The target is an intracellular proteinase inhibitor BsuPI domain-containing protein from Actinomycetota, possibly a single domain of it: MPIADTKGPQRRVLAIEVRPVKPSQGEAGIPLSRGRTLPFTVRRQWIAPAGHYAERFYIVDKDSREIIWEGPERRQTTWGLQGATEEKTTVEDSIRLNPGSYLLVFALGGVSGGEFDVEAFEVPA

The starting binder is an 88-residue minibinder: HHHLHSEYSVNLPEDVQVTEEDIQTFRRVLDEAEAEAEESDDRELYREFFEKARYFFQEVAKLVKDPKIRRKLEELIARTEALIRRLQ

Structure prediction before any mutation:
Amino acid sequence: MPIADTKGPQRRVLAIEVRPVKPSQGEAGIPLSRGRTLPFTVRRQWIAPAGHYAERFYIVDKDSREIIWEGPERRQTTWGLQGATEEKTTVEDSIRLNPGSYLLVFALGGVSGGEFDVEAFEVPA
Amino acid sequence: HHHLHSEYSVNLPEDVQVTEEDIQTFRRVLDEAEAEAEESDDRELYREFFEKARYFFQEVAKLVKDPKIRRKLEELIARTEALIRRLQ
């Protein structure tokens, strides 16, 4: 068995969806125009002990693990009804980002909740 | 500086069971957030939290059959509405 097999409550992102705000730009991933992000949504659902937490998510380079973008602190809440709520955050920040593969990393109260592959892609003119 | 905004969704089964212990948990989480809000300069952060809390309680209340539990959810809704008004 993997060493990570635990019996206590965990802080994990259950599901994630990243997509352009405008459907015409694509069905998934982070849309770019000339090396900067166009608006996109990050949808996620948390599993955690009931509580009120600081949440951040980050765009991270896969190889170097360098943080390319750190999102602002947000408040995430779980009410003890795990899997009952979902948050969709629209990111309108213009982030300098080249096309390619990245990690979207989530933290809850300073604890990692998961890392997910995400593609950033240039939107045709 | 950041330009983000969020939408909160509640996906509960029609047969959700909400107990007295769940209500006490809801109260505790709300108490903790209220205490944090009292010590914070970030009024919008906490107003957003309390708006999400109100929405959550409203959605749970739609599905709960037990009138005693539903009444307690209505009390939580009223409390969050008061907290939101205080932070406007």
């Amino acid at each position: 068995m993997p060493i990570a097999d635990t019996k206590g409550p965990q802080r994990r992102v259950l599901a994630i969806e990243v997509r352009p705000v405008k459907p015409s730009q694509g069905e998934a991933g982070i849309p770019l125009s000339r090396g900067r992000t166009l608006p996109f949504t990050v949808r996620r659902q948390w599993i955690a002990p009931a509580g009120h937490y600081a949440e951040r998510f980050y765009i991270v380079d896969k190889d170097s693990r360098e943080i390319i973008w750190e999102g602002p602190e947000r408040r995430q809440t779980t009410w003890g009804l795990q899997g009952a709520t979902e948050e969709k955050t629209t990111v309108e920040d213009s982030i300098r980002l080249n096309p390619g593969s990245y990690l979207l990393v989530f933290a809850l109260g300073g604890v990692s909740g998961g890392e997910f592959d995400v593609e950033a892609f240039e939107v045709p003119a | 500086h950041h330009h983000l905004h969020s939408e909160y969704s509640v996906n509960l089964p029609e047969d959700v069971q909400v107990t007295e212990e769940d209500i006490q948990t809801f109260r505790r989480v709300l108490d903790e957030a209220e205490a944090e809000a009292e010590e914070s300069d970030d009024r919008e952060l906490y107003r957003e939290f309390f708006e999400k809390a109100r929405y959550f309680f409203q959605e749970v209340a739609k599905l709960v059959k037990d009138p005693k539990i539903r009444r307690k959810l209505e009390e939580l809704i009223a409390r969050t509405e008061a907290l939101i008004r205080r932070l406007q």

The site is a group of target strands and their adjoining loops. Near its N-terminus, the binder runs alongside target residues Ala84 to Glu92, making backbone-to-backbone hydrogen bonds. Its second and third helices cover target Ala50, Gly51, His52, Trp79 and Leu81, largely with nonpolar side chains, while salt bridges reach target Arg74, Arg75, Glu87 and Lys88.

All structures and binding effects described here are model predictions, not experimental findings. Each design is made from, and compared with, the best sequence so far, called the baseline.

The first design carries Y8N, in the binder's strand, where Tyr8 rests against target Thr85. With Y8N, the predicted association with the target seems to deteriorate. Asn8 only grazes target Glu86 and Glu87, and the salt bridge from binder Glu36 to target Arg75 disappears. A small amide probably cannot replace the packing surface of an aromatic ring. Tyr8 stays.

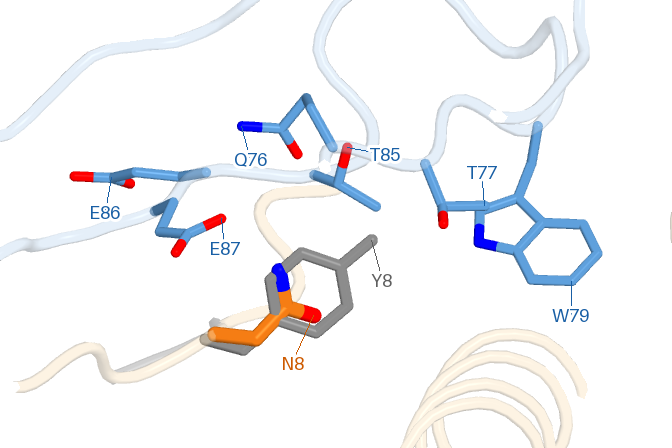
Y8N is shown with the old side chain in gray, the new one in orange and target residues, including Thr85, Glu86 and Glu87, in blue. Throughout, dashed lines are the polar contacts of just the one model drawn; the discussion ignores those that don't recur across predictions.

Y46F removes the hydroxyl from a third-helix tyrosine that touches target His52 and hydrogen-bonds to target Arg75. The variant's predicted affinity is about maintained. Phe46 lies against both residues, suggesting that ring packing can serve here without the hydrogen bond. A tie leaves the baseline unchanged.

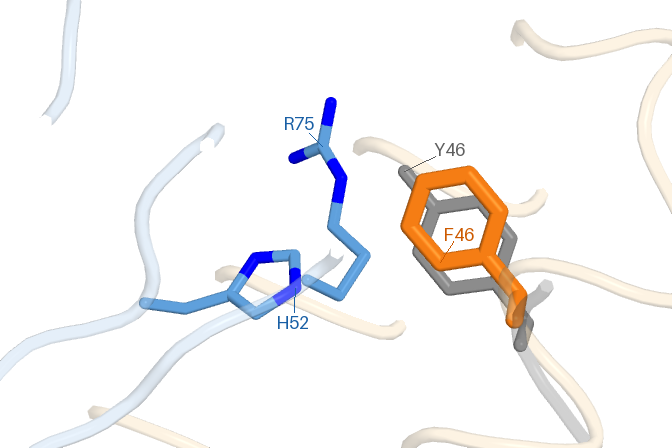
Y46F is shown beside target His52 and Arg75.

F26L/Y46R changes that same tyrosine along with second-helix Phe26, which contacts target Trp79 and Leu81. This variant is predicted to bind far less strongly. Leu26 reaches only Trp79, and Arg46 finds no lasting partner. Lost aromatic surface and a positive charge near target Arg75 are both plausible costs, but their effects cannot be separated. Neither substitution is kept.

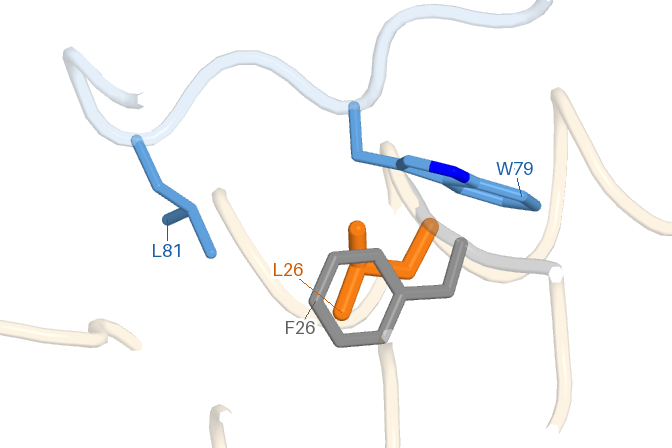
F26L is shown with target Trp79 and Leu81.

E14P places proline in a binder loop, where Glu14 has no persistent contact with the target. The variant is modelled as about as good a binder as the baseline. Pro14 also stays clear of the target, and any stiffening of the loop brings no evident benefit, so Glu14 remains.

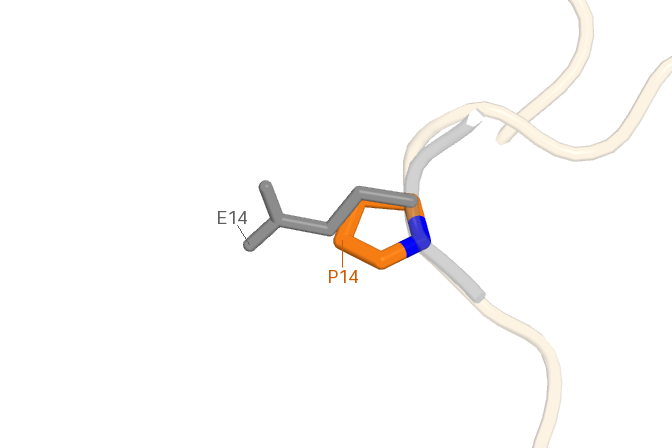
E14P is shown with no target residue near enough to draw.

V29T/E36I alters the second helix. Val29 sits against target Ala50, Gly51 and Trp79, while Glu36 hydrogen-bonds to target His52 and pairs with Arg75. If these substitutions are made, the binder is expected to bind much worse. No reliable bound arrangement emerges, so the new contacts cannot be described. A hydroxyl in a nonpolar contact or the removal of a salt bridge could each contribute, and the pair is set aside.

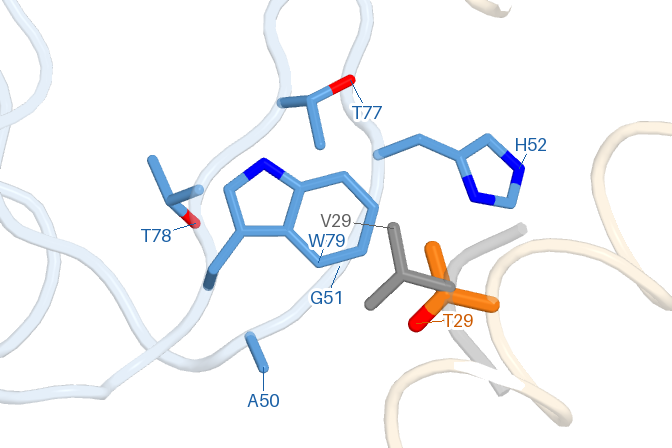
V29T is shown with target residues including Ala50, Gly51 and Trp79.

V29R changes only the valine, putting a long, charged side chain by target Ala50, Gly51 and Trp79. Computed binding drops sharply. Arg29 hydrogen-bonds to the backbone of target Ala50 and lies against Gly51, His52 and Trp79, while binder Leu4, Leu12 and Ala33 lose contacts. The new bond probably fails to repay the cost of drawing a charged group out of water. The baseline is unchanged.

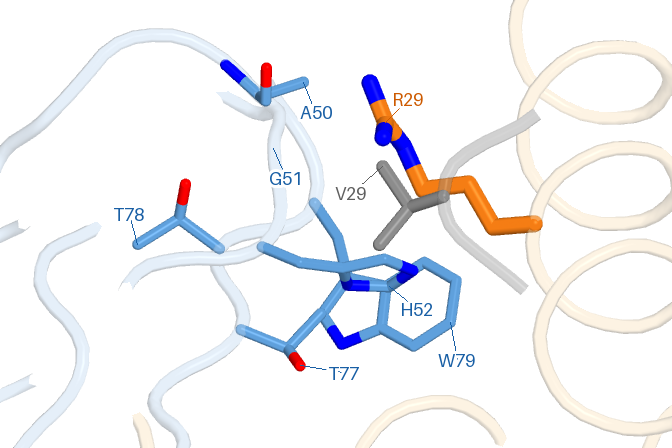
V29R is shown among target Ala50, Gly51, His52 and Trp79.

S6D replaces a first-helix serine that hydrogen-bonds to target Arg74, Glu87 and Thr89. With S6D, the modelled association seems to hold. Asp6 keeps the bond to Thr89 and forms a salt bridge with Arg74, but it also sits near the negative Glu87. Attraction and repulsion may roughly cancel, and Ser6 is retained.

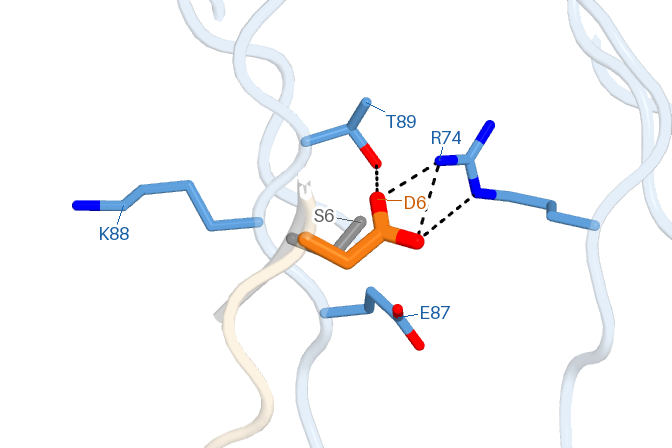
S6D is shown with target Arg74, Glu87, Lys88 and Thr89.

E7A shortens the neighboring residue, Glu7, which meets target Lys88 through both a backbone hydrogen bond and a salt bridge. The variant's predicted affinity decreases. Ala7 keeps only the backbone bond. Elsewhere, binder Asn11 loses its backbone bond to target Ala84, and binder Tyr46 parts from target His52 and Arg75. The cost may come from these wider shifts as much as from the missing charge, and the substitution is dropped.

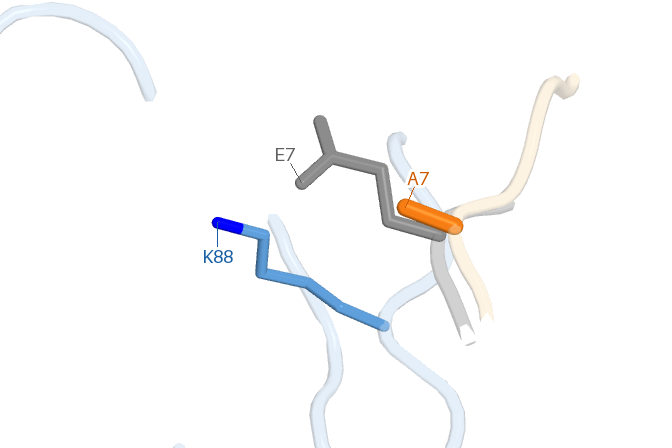
E7A is shown next to target Lys88.

V29L adds a carbon to the second-helix side chain that touches target Ala50, Gly51 and Trp79. The variant is predicted to bind more strongly. Leu29 preserves those contacts and also reaches target His52, both by packing and through a backbone hydrogen bond, although binder Ala33 and Glu36 give up contacts with that histidine. Leucine probably fills the space more fully than valine without burying a polar group. V29L becomes the baseline.

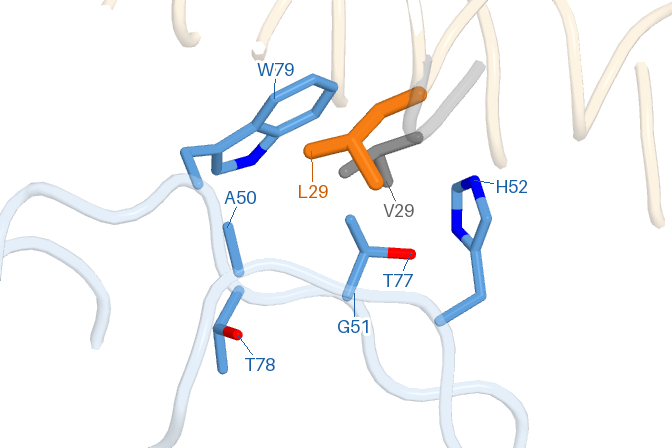
V29L is shown among target Ala50, Gly51, His52 and Trp79.

L4M/E32T changes two separate spots. In the baseline, first-helix Leu4 contacts target Pro72, Thr89 and Val91, and second-helix Glu32 just brushes target His52. The variant is modelled as a worse binder than the baseline. Met4 adds target Phe57 to its partners and Thr32 settles against His52, but binder Leu29 loses target Ala50 and binder Phe56 loses target Thr85. The local gains may come at the expense of fit elsewhere, with neither substitution identifiable as the cause. Both are discarded.

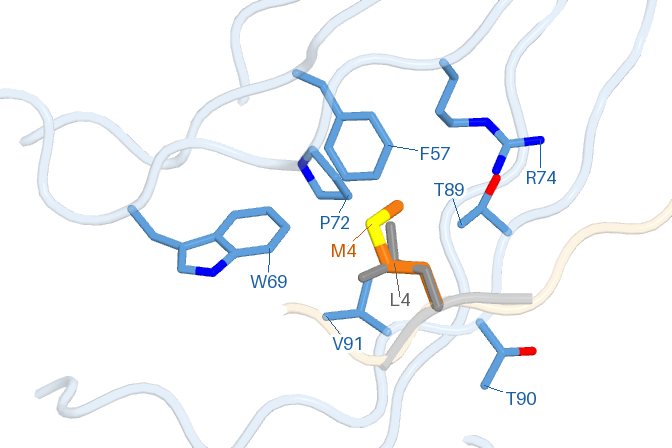
L4M is shown with target residues including Phe57, Pro72, Thr89 and Val91.

L29Y puts an aromatic ring where leucine meets target Ala50, Gly51, His52 and Trp79. If it is made, the binder is expected to bind far worse. Tyr29 hydrogen-bonds to the target backbone at Ala50 and Gly51 and extends to Thr77. Meanwhile, binder Tyr8 loses a hydrogen bond that it makes to target Trp79 in the baseline, and binder Phe56 leaves target Thr85. The ring may be too bulky to fit without disturbing its surroundings, so Leu29 stays.

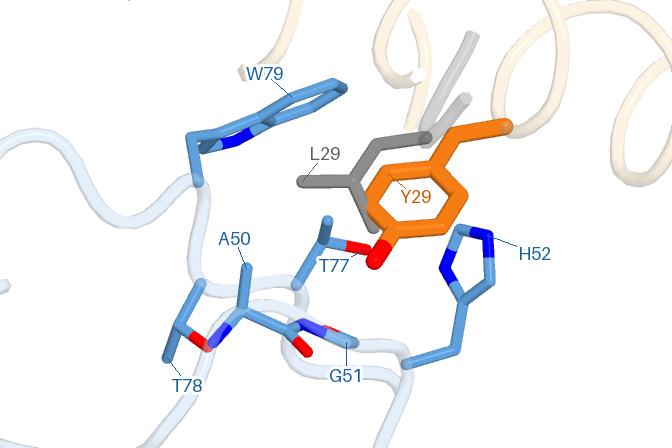
L29Y is shown with target Ala50, Gly51, His52, Thr77 and Trp79.

S9H changes a strand residue whose backbone pairs with that of target Glu86. Given S9H, computed binding stays about level. His9 preserves the pairing and adds packing against Glu86, while binder Leu12 loses touch with target Leu81. The backbone probably does the main work at this position, and Ser9 is retained.

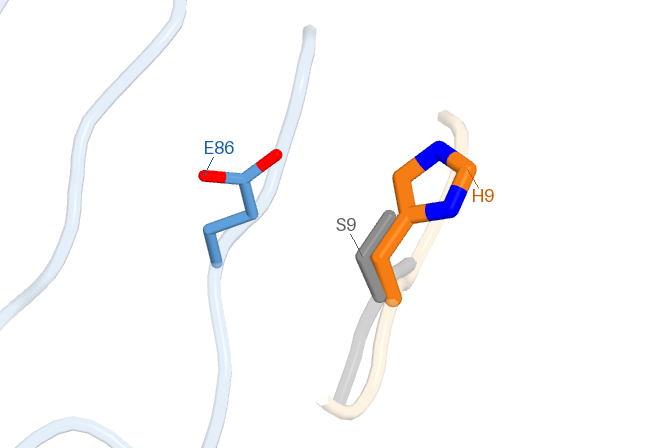
S9H is shown beside target Glu86.

S6Q puts a longer amide in place of the serine bonded to target Arg74, Glu87 and Thr89. With S6Q, the predicted association appears to hold. Gln6 makes only a glancing contact with target Lys88, and binder His2 comes away from target Trp69, Gly71 and Pro72. That these losses cost so little suggests that the original contacts contribute only modestly. The baseline stands.

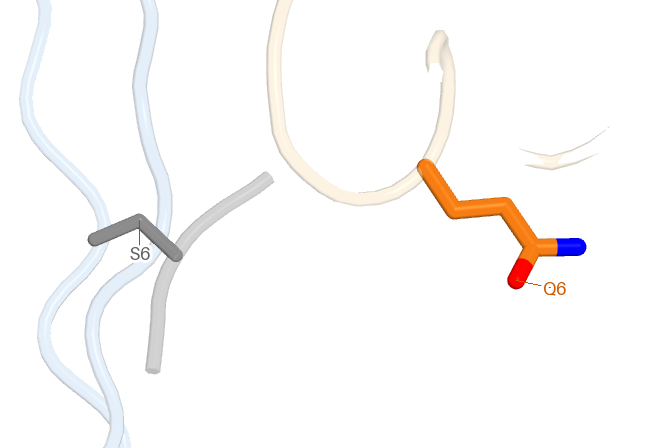
S6Q is shown with the old binder laid onto the new pose and no target residue near enough to draw.

L29Q exchanges the leucine against target Ala50, Gly51, His52 and Trp79 for an amide of similar size. The variant's predicted affinity decreases steeply. Gln29 hydrogen-bonds to the target backbone at Gly51 and Thr78 but packs only against Trp79, and binder Tyr8 and Phe49 both lose contacts with that tryptophan. As with arginine and tyrosine, new hydrogen bonds here seem a poor exchange for a close nonpolar fit. Leu29 is kept.

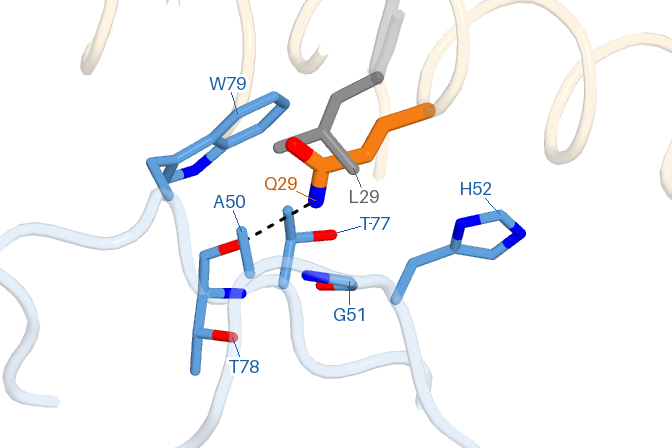
L29Q is shown with target residues including Gly51, Thr78 and Trp79.

H3N changes a first-helix histidine that rests on target Glu92 and makes backbone hydrogen bonds with Glu92 and Asp93. The variant is predicted to bind about as strongly. Asn3 keeps these contacts and adds a hydrogen bond to Glu92, which may gain little because water competes for the same groups. His3 remains.

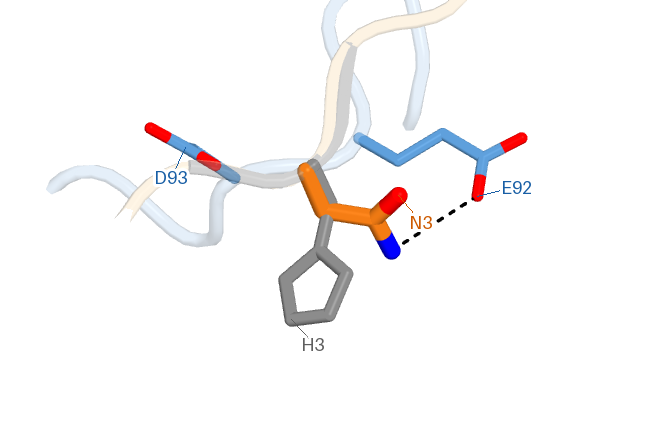
H3N is shown beside target Glu92 and Asp93.

S6Y/T25W introduces two aromatic rings. Ser6 hydrogen-bonds to target Arg74, Glu87 and Thr89, and second-helix Thr25 lightly touches target Ala50 and Trp79. The variant is modelled as a much worse binder than the baseline. Tyr6 lies against the serine's former partners without hydrogen-bonding to them, and Trp25 rests on Ala50. Binder Leu29 loses that alanine, and binder Phe56 loses target Thr85. The added bulk may unseat the helices, though neither ring can be blamed alone. The pair is dropped.

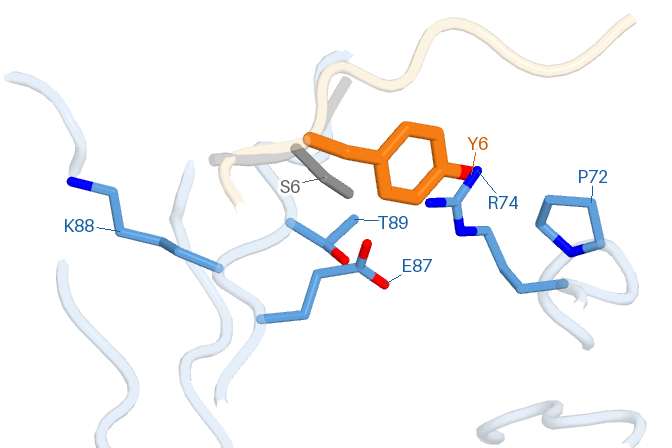
S6Y is shown with target residues including Arg74, Glu87 and Thr89.

E7T/N11T changes two residues in the stretch that runs alongside the target. First-helix Glu7 has a backbone bond and a salt bridge to target Lys88, and Asn11, in the strand, pairs with the backbone of target Ala84. If both substitutions are made, the binder is expected to bind better. The threonines keep both backbone bonds, but the salt bridge is gone. Binder Val16 now meets target Leu81 and binder Tyr46 rests on target Arg75, while binder His2 leaves target Trp69, Gly71 and Pro72. These contacts do not clearly explain the gain. Threonine favors an extended backbone and may steady the pairing in a way that alanine at position 7 does not, but neither substitution can be credited separately. Both join the baseline.

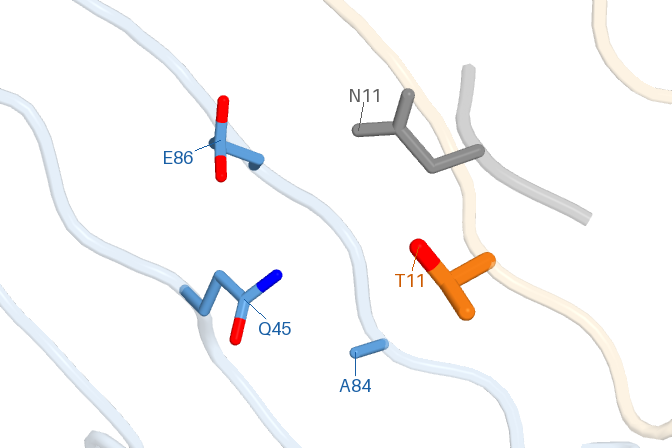
N11T is shown with target Gln45, Ala84 and Glu86.

The best design overall is E7T/N11T/V29L, predicted to bind far better than the starting binder: HHHLHSTYSVTLPEDVQVTEEDIQTFRRLLDEAEAEAEESDDRELYREFFEKARYFFQEVAKLVKDPKIRRKLEELIARTEALIRRLQ

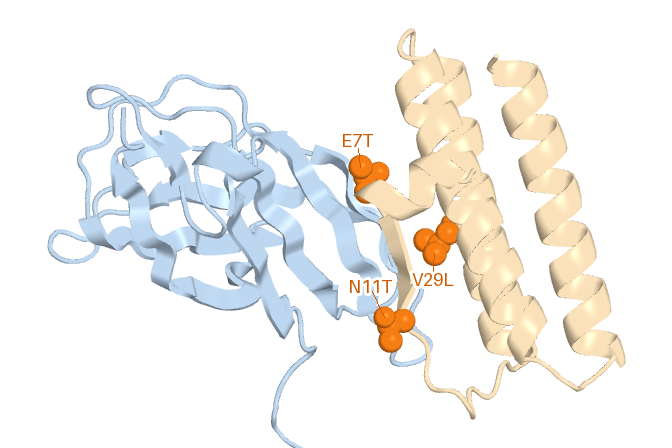
The whole final complex is shown with the target in pale blue, the binder in pale orange and the side chains of E7T/N11T/V29L as orange spheres.

The predictions favor a binder that pairs with the target's strand and covers target Trp79 and Leu81 with nonpolar side chains. In the confidently modelled final interface, binder positions 7, 9 and 11 bond to the backbones of target Lys88, Glu86 and Ala84. Threonines at 7 and 11 are favored as a pair, and position 9 accepts serine or histidine. Position 8 prefers tyrosine, which contacts target Thr85 and Trp79, to asparagine.

Binder Phe26, Phe49, Ala53, Phe56 and Phe57 surround target Trp79, while binder Leu12, Val16, Val18 and Val60 help cover target Leu81. The clearest preference is at position 29, where a medium-sized nonpolar side chain, leucine, fits best against target Gly51, His52 and Trp79. Position 46 takes tyrosine or phenylalanine beside target Arg75, and binder Glu36 and Lys52 supply salt bridges to target Arg75 and Glu87.

The predictions argue against charged, polar or bulky residues at 29 and against alanine at 7, as well as the combinations F26L/Y46R, V29T/E36I, L4M/E32T and S6Y/T25W. The single substitutions at 3, 6, 9 and 14 change little. On this target, an extra hydrogen bond is no promise of better predicted binding, least of all when it disturbs the packing around Trp79.